Client: The target is a bacterial ester cyclase: MTGTEVSGHDEAEALKSVVRRNTEQVQGQGDFALFEELFADDFVDHTPQPGTTPDKAGVLVLYKRLRGAFPDFRPEIHWQTVDAGIVTTFKTYHGTHLGEFLGIAATGRVIQFETVDAMRVRDGRITDHWGVANLYSVLQQLGQLPNP

My starting antibody Fv, numbered sequentially along each chain: VH: DVQLQESGPSLVKPSQTLSLTCSVTGDIDPWFNWSWIRKFPGNRLEYMGYVIYGGLTVYNPSLKSRISITRDTSKNQYYLDLNSVTTEDTATYYCANGAGTYWGQGTLVTVSA VL: DIVLTQSPATLSVTPGNSVSLSCRASQSIEKALHWYQQKSHESPRLLIKAASLRDSGIPSRFSGSGSGTDFTLSINSVETEDFGMYFCQQNHNWRPTFGGGTKLEIK

The predicted pose of the binder on its target:
Amino acid sequence: MTGTEVSGHDEAEALKSVVRRNTEQVQGQGDFALFEELFADDFVDHTPQPGTTPDKAGVLVLYKRLRGAFPDFRPEIHWQTVDAGIVTTFKTYHGTHLGEFLGIAATGRVIQFETVDAMRVRDGRITDHWGVANLYSVLQQLGQLPNP
Amino acid sequence: DVQLQESGPSLVKPSQTLSLTCSVTGDIDPWFNWSWIRKFPGNRLEYMGYVIYGGLTVYNPSLKSRISITRDTSKNQYYLDLNSVTTEDTATYYCANGAGTYWGQGTLVTVSA
Amino acid sequence: DIVLTQSPATLSVTPGNSVSLSCRASQSIEKALHWYQQKSHESPRLLIKAASLRDSGIPSRFSGSGSGTDFTLSINSVETEDFGMYFCQQNHNWRPTFGGGTKLEIK
Repeated sequence: MTGTEVSGHDEAEALKSVVRRNTEQVQGQGDFALFEELFADDFVDHTPQPGTTPDKAGVLVLYKRLRGAFPDFRPEIHWQTVDAGIVTTFKTYHGTHLGEFLGIAATGRVIQFETVDAMRVRDGRITDHWGVANLYSVLQQLGQLPNP
Repeated sequence: DVQLQESGPSLVKPSQTLSLTCSVTGDIDPWFNWSWIRKFPGNRLEYMGYVIYGGLTVYNPSLKSRISITRDTSKNQYYLDLNSVTTEDTATYYCANGAGTYWGQGTLVTVSA
Repeated sequence: DIVLTQSPATLSVTPGNSVSLSCRASQSIEKALHWYQQKSHESPRLLIKAASLRDSGIPSRFSGSGSGTDFTLSINSVETEDFGMYFCQQNHNWRPTFGGGTKLEIK
């Protein structure tokens, strides 16, 4: 136990911690010095947002876009799982719509939407990302969809 | 920065289709939505419609049977077609992004016989 | 449709004086109200977004206030370049609309 072995639970928690620190401190608090530490230089985004590159620079653009649209941006993690070095995180994003988002001018409305991401972690650094977000719900909350 | 420019005919005959192009250059964010807005004589503004993220279009219901907004994202061009025009469609036509932070210069289109 | 009623239709002012322009919505639009300036032969220019937030590069003499149905654009110490049309616009729902405008002119 002491000094020679780390349990499978401790390894899983270490992987989850890397992703949690990114979500809460980088995205939530704007700690972009930590972003540089947590993301591998050869990182690949397999589901890049439109207008971003599928790399570390592209994620930075997205994170800044979220914080610009929602100055009070707050991620709320609900749960995480780990399998084969991949951390899956289910979370809700919260914010007040005070900047352009999805091309929609600021409305002042409080919104929230669900996201799920999967991030591969190697050697304490995030190397891969897959993700989905409930953006249709955002359009509904902002009143931007016509009634049929 | 982003630059928008409207182009198309300045004179259209009644019953014809009014077709305009919005050309967009600069640091274009594909998350931007694009709108068509017109200003009538007498300074009244009308929001005609827009294309949102992912290509969905939203039209002013008063124009819904006559308006079409399409795009060519490889050229960063956005198109307005307004069918069956009358003299009531005489206006200065603008394209703008959804947040209204970037506007074209506007193009006056006169509908007359 | 959400109707935006702007008043007065015309406002004459001597440069250096302050003015307030009104926009009233036919139903609550919360804070989804934006102000535009349009000078002669120019395109509209966004001044204020979400009732009270100045757009980037807009001078601090412009300010907005209000929520719900009653909104005000204030111009402190009007300058000669401020003359022109002012429009309010709402995006509370999928069908944006404009107010009829207020013409700000030199007295």

Consultant: Every structure and change in binding I describe is a prediction, not a measurement.

Client: VH I52, in CDR-H2, grazes target L139, and VH V58 rests against target P146. Is VH I52F + V58N something I'd regret ordering?

Consultant: No, it improves predicted binding and becomes the reference. VH F52 brushes target L102 and I104, and VH N58 brushes Q144 and P146. A ring may suit that hydrophobic patch, but the credit can't be divided.

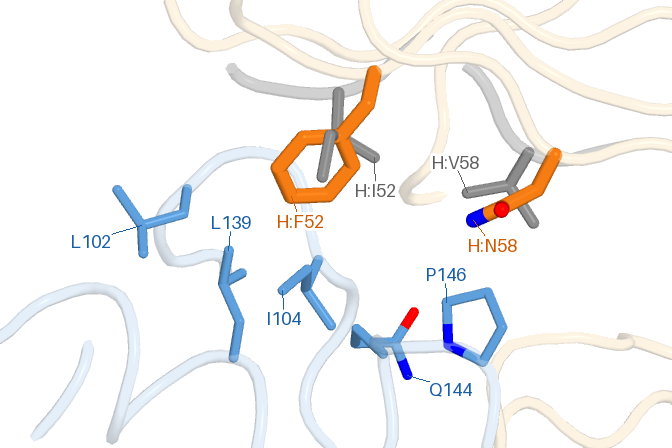
VH I52F + V58N near target L102, I104, L139, Q144 and P146, with old side chains gray, new ones orange and target residues blue. The close-ups each come from a single predicted structure, whose polar contacts are dashed; the text goes by what most predictions agree on, which may be fewer bonds.

Client: VH Y53 lies against target P50. Tell me if VH Y53H compromises binding.

Consultant: No, predicted binding is intact, and the reference stays. Histidine only skims target L102, but VH P30 picks up the contact with P50, perhaps compensating.

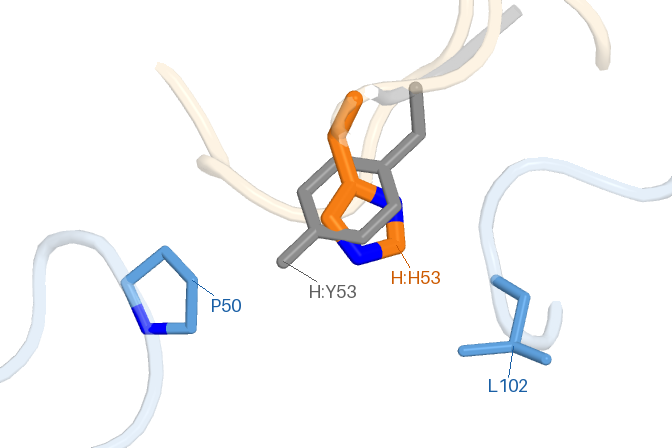
VH Y53H with target P50 and L102.

Client: VH P30, in CDR-H1, contacts target G51; VH G98, in CDR-H3, grazes G103 and A105. Explain briefly how VH P30Y + G98D changes binding.

Consultant: It erodes predicted binding severely. No reliable pose emerges, so I can't describe new contacts or tell which substitution is responsible.

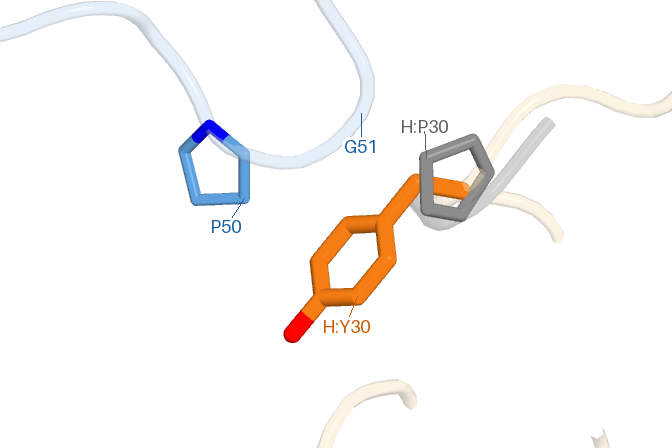
VH P30Y with target P50 and G51.

Client: VH F52 brushes target L102 and I104, while VH A99 packs against E100 and A105. Would I regret VH F52W + A99Q?

Consultant: Probably; predicted binding gets worse. The tryptophan reaches target L139, and the glutamine keeps alanine's contacts while hydrogen-bonding to the A106 backbone. Those added contacts don't explain the loss.

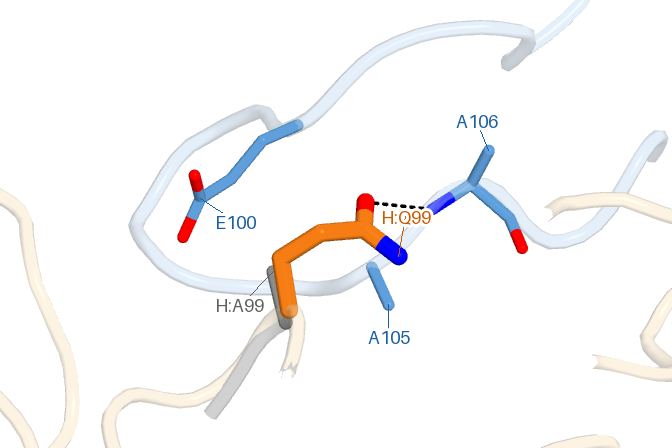
VH A99Q with target E100, A105 and A106.

Client: VH P30 contacts target G51, and VL L53, in CDR-L2, contacts target L98. Tell me if VH P30H + VL L53P compromises binding.

Consultant: Yes, in the prediction it does. The histidine hardly reaches G51, and the new proline loses L98. Hydrogen bonds appear elsewhere, but VH W31 loses target F101 and G103, and VH F32 loses E100. A disturbed CDR-H1 or the missing leucine contact could be responsible.

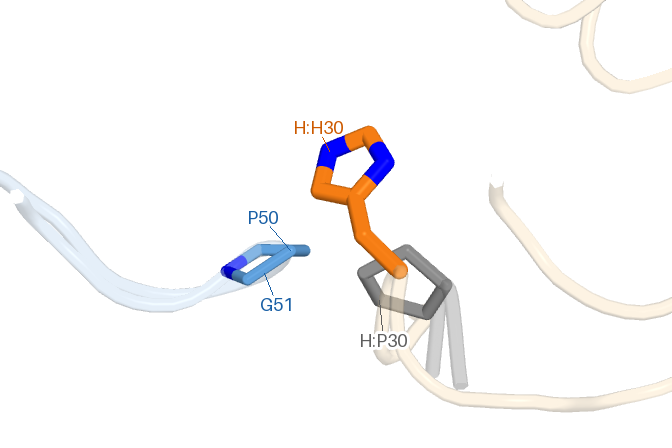
VH P30H with target P50 and G51.

Client: VL N91, in CDR-L3, hydrogen-bonds to the target's A105 backbone and, through its own backbone, to Q144. How does VL N91S change binding?

Consultant: It sharply erodes predicted binding, leaving no trustworthy pose. Serine is probably too short to replace the amide's bond to A105.

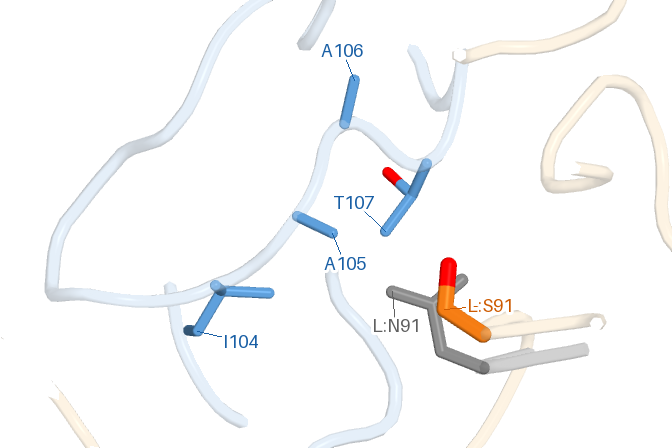
VL N91S with target I104, A105, A106 and T107.

Client: VH N58 lightly touches target Q144 and P146, and VL N93 lightly touches G143 and Q144. Would I regret ordering VH N58L + VL N93Y?

Consultant: Probably; predicted binding gets much worse. The leucine settles against target L145 and P146, while the tyrosine only skims G143. Both lose touch with Q144, which may matter, though such faint contacts hardly explain so large a drop.

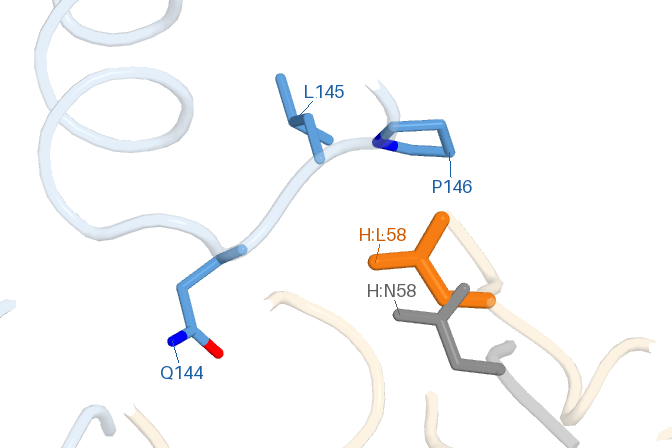
VH N58L with target Q144, L145 and P146.

Client: Back to VH G98, beside target G103 and A105. Tell me if VH G98D alone compromises binding.

Consultant: Yes, the modelled loss is large, again without a dependable pose. There may be no room for a charged side chain against this target loop. This substitution could account for the earlier pair's result, leaving VH P30Y unjudged.

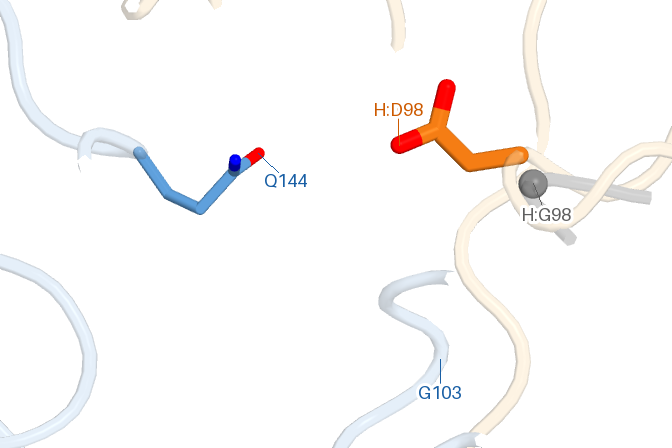
VH G98D with target G103 and Q144.

Client: VL E30, in CDR-L1, forms a salt bridge with target R109. Explain what VL E30Q does to binding.

Consultant: It leaves predicted binding about as is, so the reference keeps glutamate. Neutral glutamine just grazes R109. The bridge seems to contribute little, as is common where water competes for the charges.

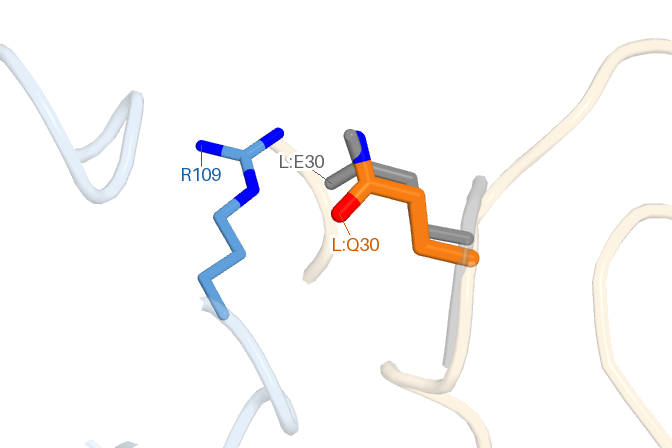
VL E30Q with target R109.

Client: VL K31 makes slight contact with target T107 and G108. Is VL K31W a substitution I'd regret?

Consultant: Probably; predicted binding falls steeply, and no convincing pose remains. Flexible lysine can bend away from the target, whereas a rigid indole may crowd it.

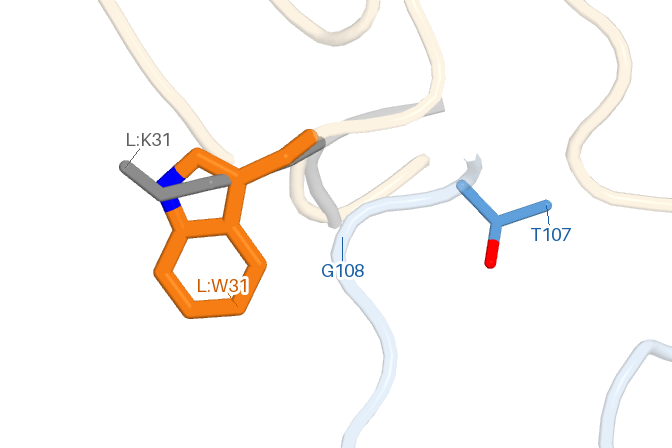
VL K31W with target T107 and G108.

Client: VL P96, in CDR-L3, has no consistent target contact. Tell me if VL P96Y compromises binding.

Consultant: It doesn't; it strengthens predicted binding, and this design becomes the reference. Tyrosine both packs against target Q144 and hydrogen-bonds to it, apparently outweighing a lost backbone bond between VL A32 and target T107.

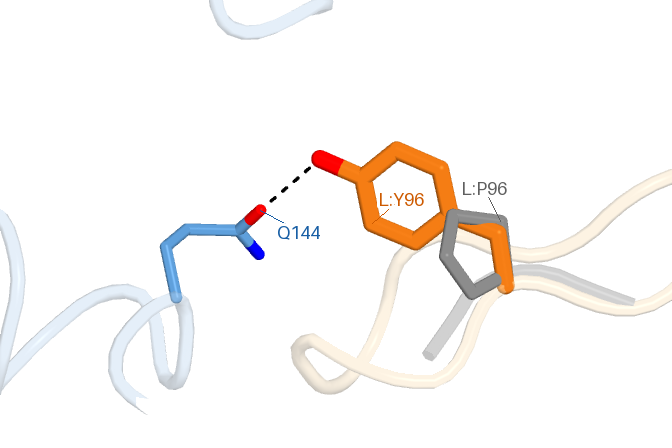
VL P96Y with target Q144.

Client: With VL Y96 now engaging target Q144, how does VL Y96L change binding?

Consultant: It erodes predicted binding, so tyrosine stays. Leucine, like proline, makes no lasting target contact. That suggests the position needs tyrosine's reach and polar tip, beyond mere hydrophobic bulk.

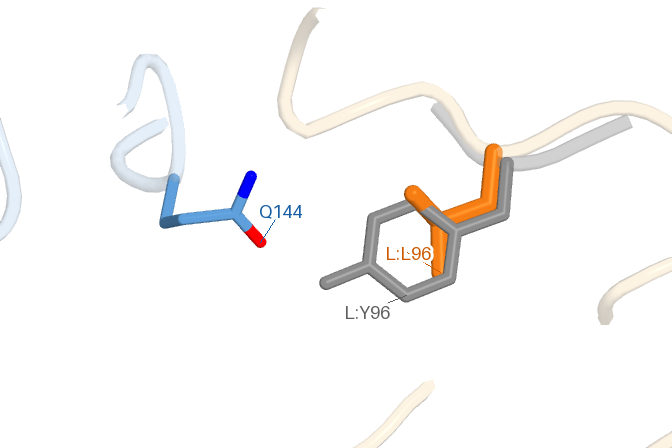
VL Y96L with target Q144.

Client: VH G54, in CDR-H2, makes no regular contact with the target. Would I regret ordering VH G54F?

Consultant: No, predicted binding improves, making this the new reference. The ring packs against L139 on a target helix, probably burying hydrophobic surface that glycine left uncovered. VL A32 also regains its bond to target T107.

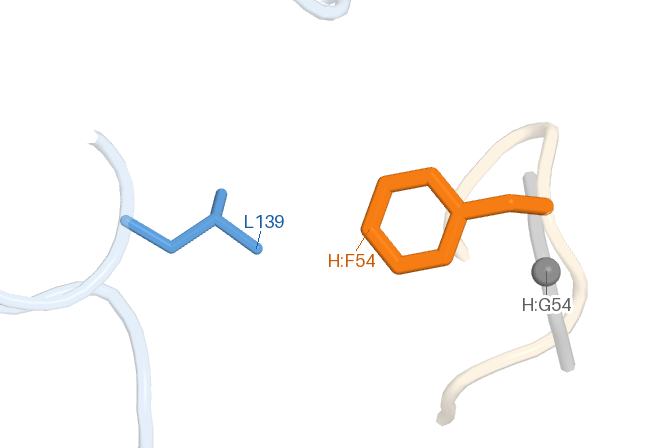
VH G54F with target L139.

Client: VH F52 now packs against target I104 and L139, and VH Y53 against P50 and L102. Tell me if VH F52V + Y53F compromises binding.

Consultant: Yes, modelled binding is compromised. Valine loses both contacts, while the new phenylalanine keeps L102 but not P50. I suspect valine is too short for the patch, though this design doesn't isolate it.

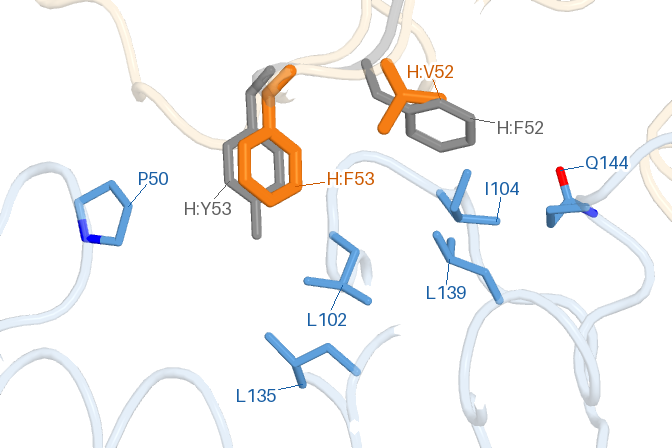
VH F52V + Y53F with target P50, L102, I104, L135, L139 and Q144.

Client: Explain how VH Y53L alone, replacing the ring against target P50 and L102, changes binding.

Consultant: It leaves predicted binding about as is, and the reference stands. Leucine also keeps L102 without P50, so that contact looks dispensable, pointing further toward VH F52V in the previous design.

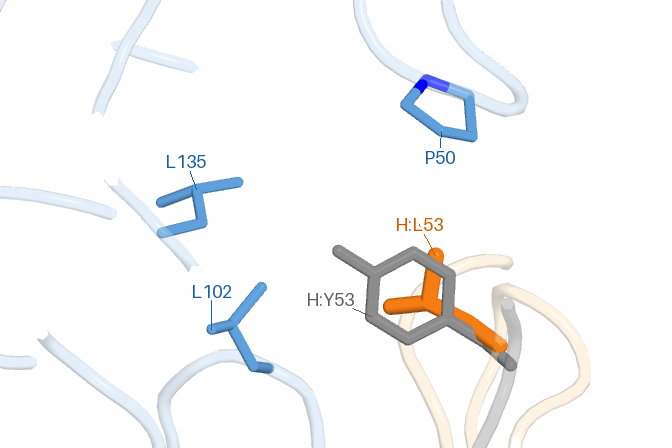
VH Y53L with target P50, L102 and L135.

Client: VH N58 now hydrogen-bonds to the target's Q144 backbone and lies against P146. Would I regret VH N58S?

Consultant: Not really; predicted binding is essentially unchanged, and the reference keeps asparagine. Serine loses the bond and only brushes P146, so those contacts appear to carry little weight.

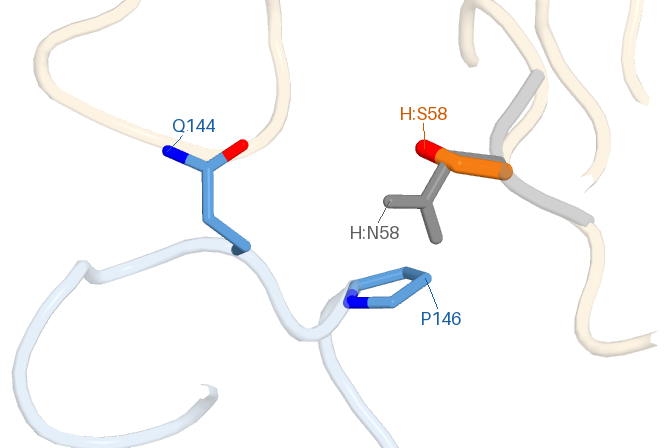
VH N58S with target Q144 and P146.

Client: VH D29 forms a salt bridge with target R65, and VL N91 bonds to A105 and Q144. Tell me if VH D29E + VL N91T compromises binding.

Consultant: Yes, predicted binding suffers. Glutamate keeps the charge but loses the bridge. Threonine keeps the backbone bond to Q144 but loses A105, and VH W31 loses its bond to target P50. The serine result makes VL N91T a suspect, but either substitution could contribute.

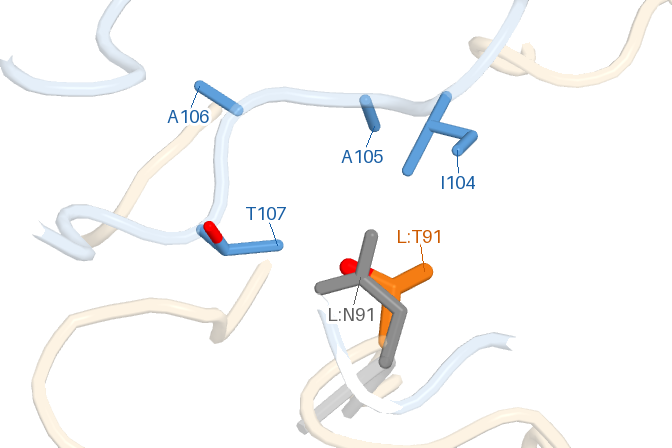
VL N91T with target I104, A105, A106 and T107.

Client: Which design comes out best?

Consultant: The one carrying VH I52F + G54F + V58N and VL P96Y, which has a confidently modelled interface and is predicted to bind far better than the start: VH: DVQLQESGPSLVKPSQTLSLTCSVTGDIDPWFNWSWIRKFPGNRLEYMGYVFYFGLTNYNPSLKSRISITRDTSKNQYYLDLNSVTTEDTATYYCANGAGTYWGQGTLVTVSA VL: DIVLTQSPATLSVTPGNSVSLSCRASQSIEKALHWYQQKSHESPRLLIKAASLRDSGIPSRFSGSGSGTDFTLSINSVETEDFGMYFCQQNHNWRYTFGGGTKLEIK

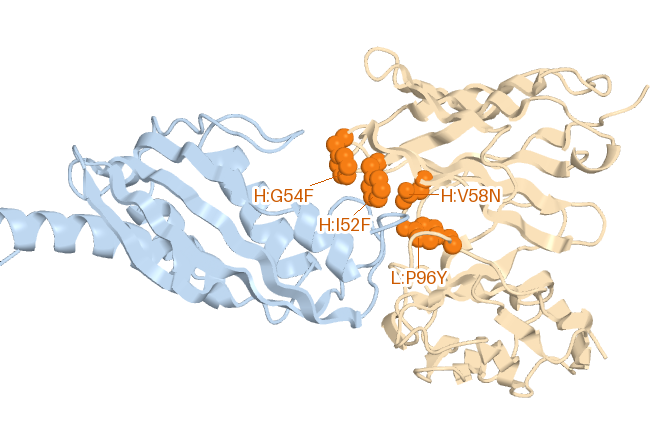
The whole final complex, with the target pale blue, the binder pale orange and side chains that differ from the start as orange spheres.

Client: What does this target want from a binder?

Consultant: The predictions favor hydrogen bonds to its loop backbones, flanked by aromatic packing. VH W31 and N33 hold the target around P50, L102 and G103, while VL H92 and W94 engage R109 and G143 through P146, though none of these four is varied here.

The clearest preferences are asparagine at VL 91 for target A105, tyrosine at VL 96 for Q144, and phenylalanine at VH 54 for L139. Phenylalanine also looks suitable at VH 52, against I104 and L139, on evidence from paired substitutions only. There is latitude for histidine or leucine at VH 53, serine at VH 58 and glutamine at VL 30.

Avoid aspartate at VH 98, tryptophan at VL 31, serine at VL 91 and leucine at VL 96. Even lightly touching positions may have little room to spare, and extra contacts alone don't guarantee better predicted binding.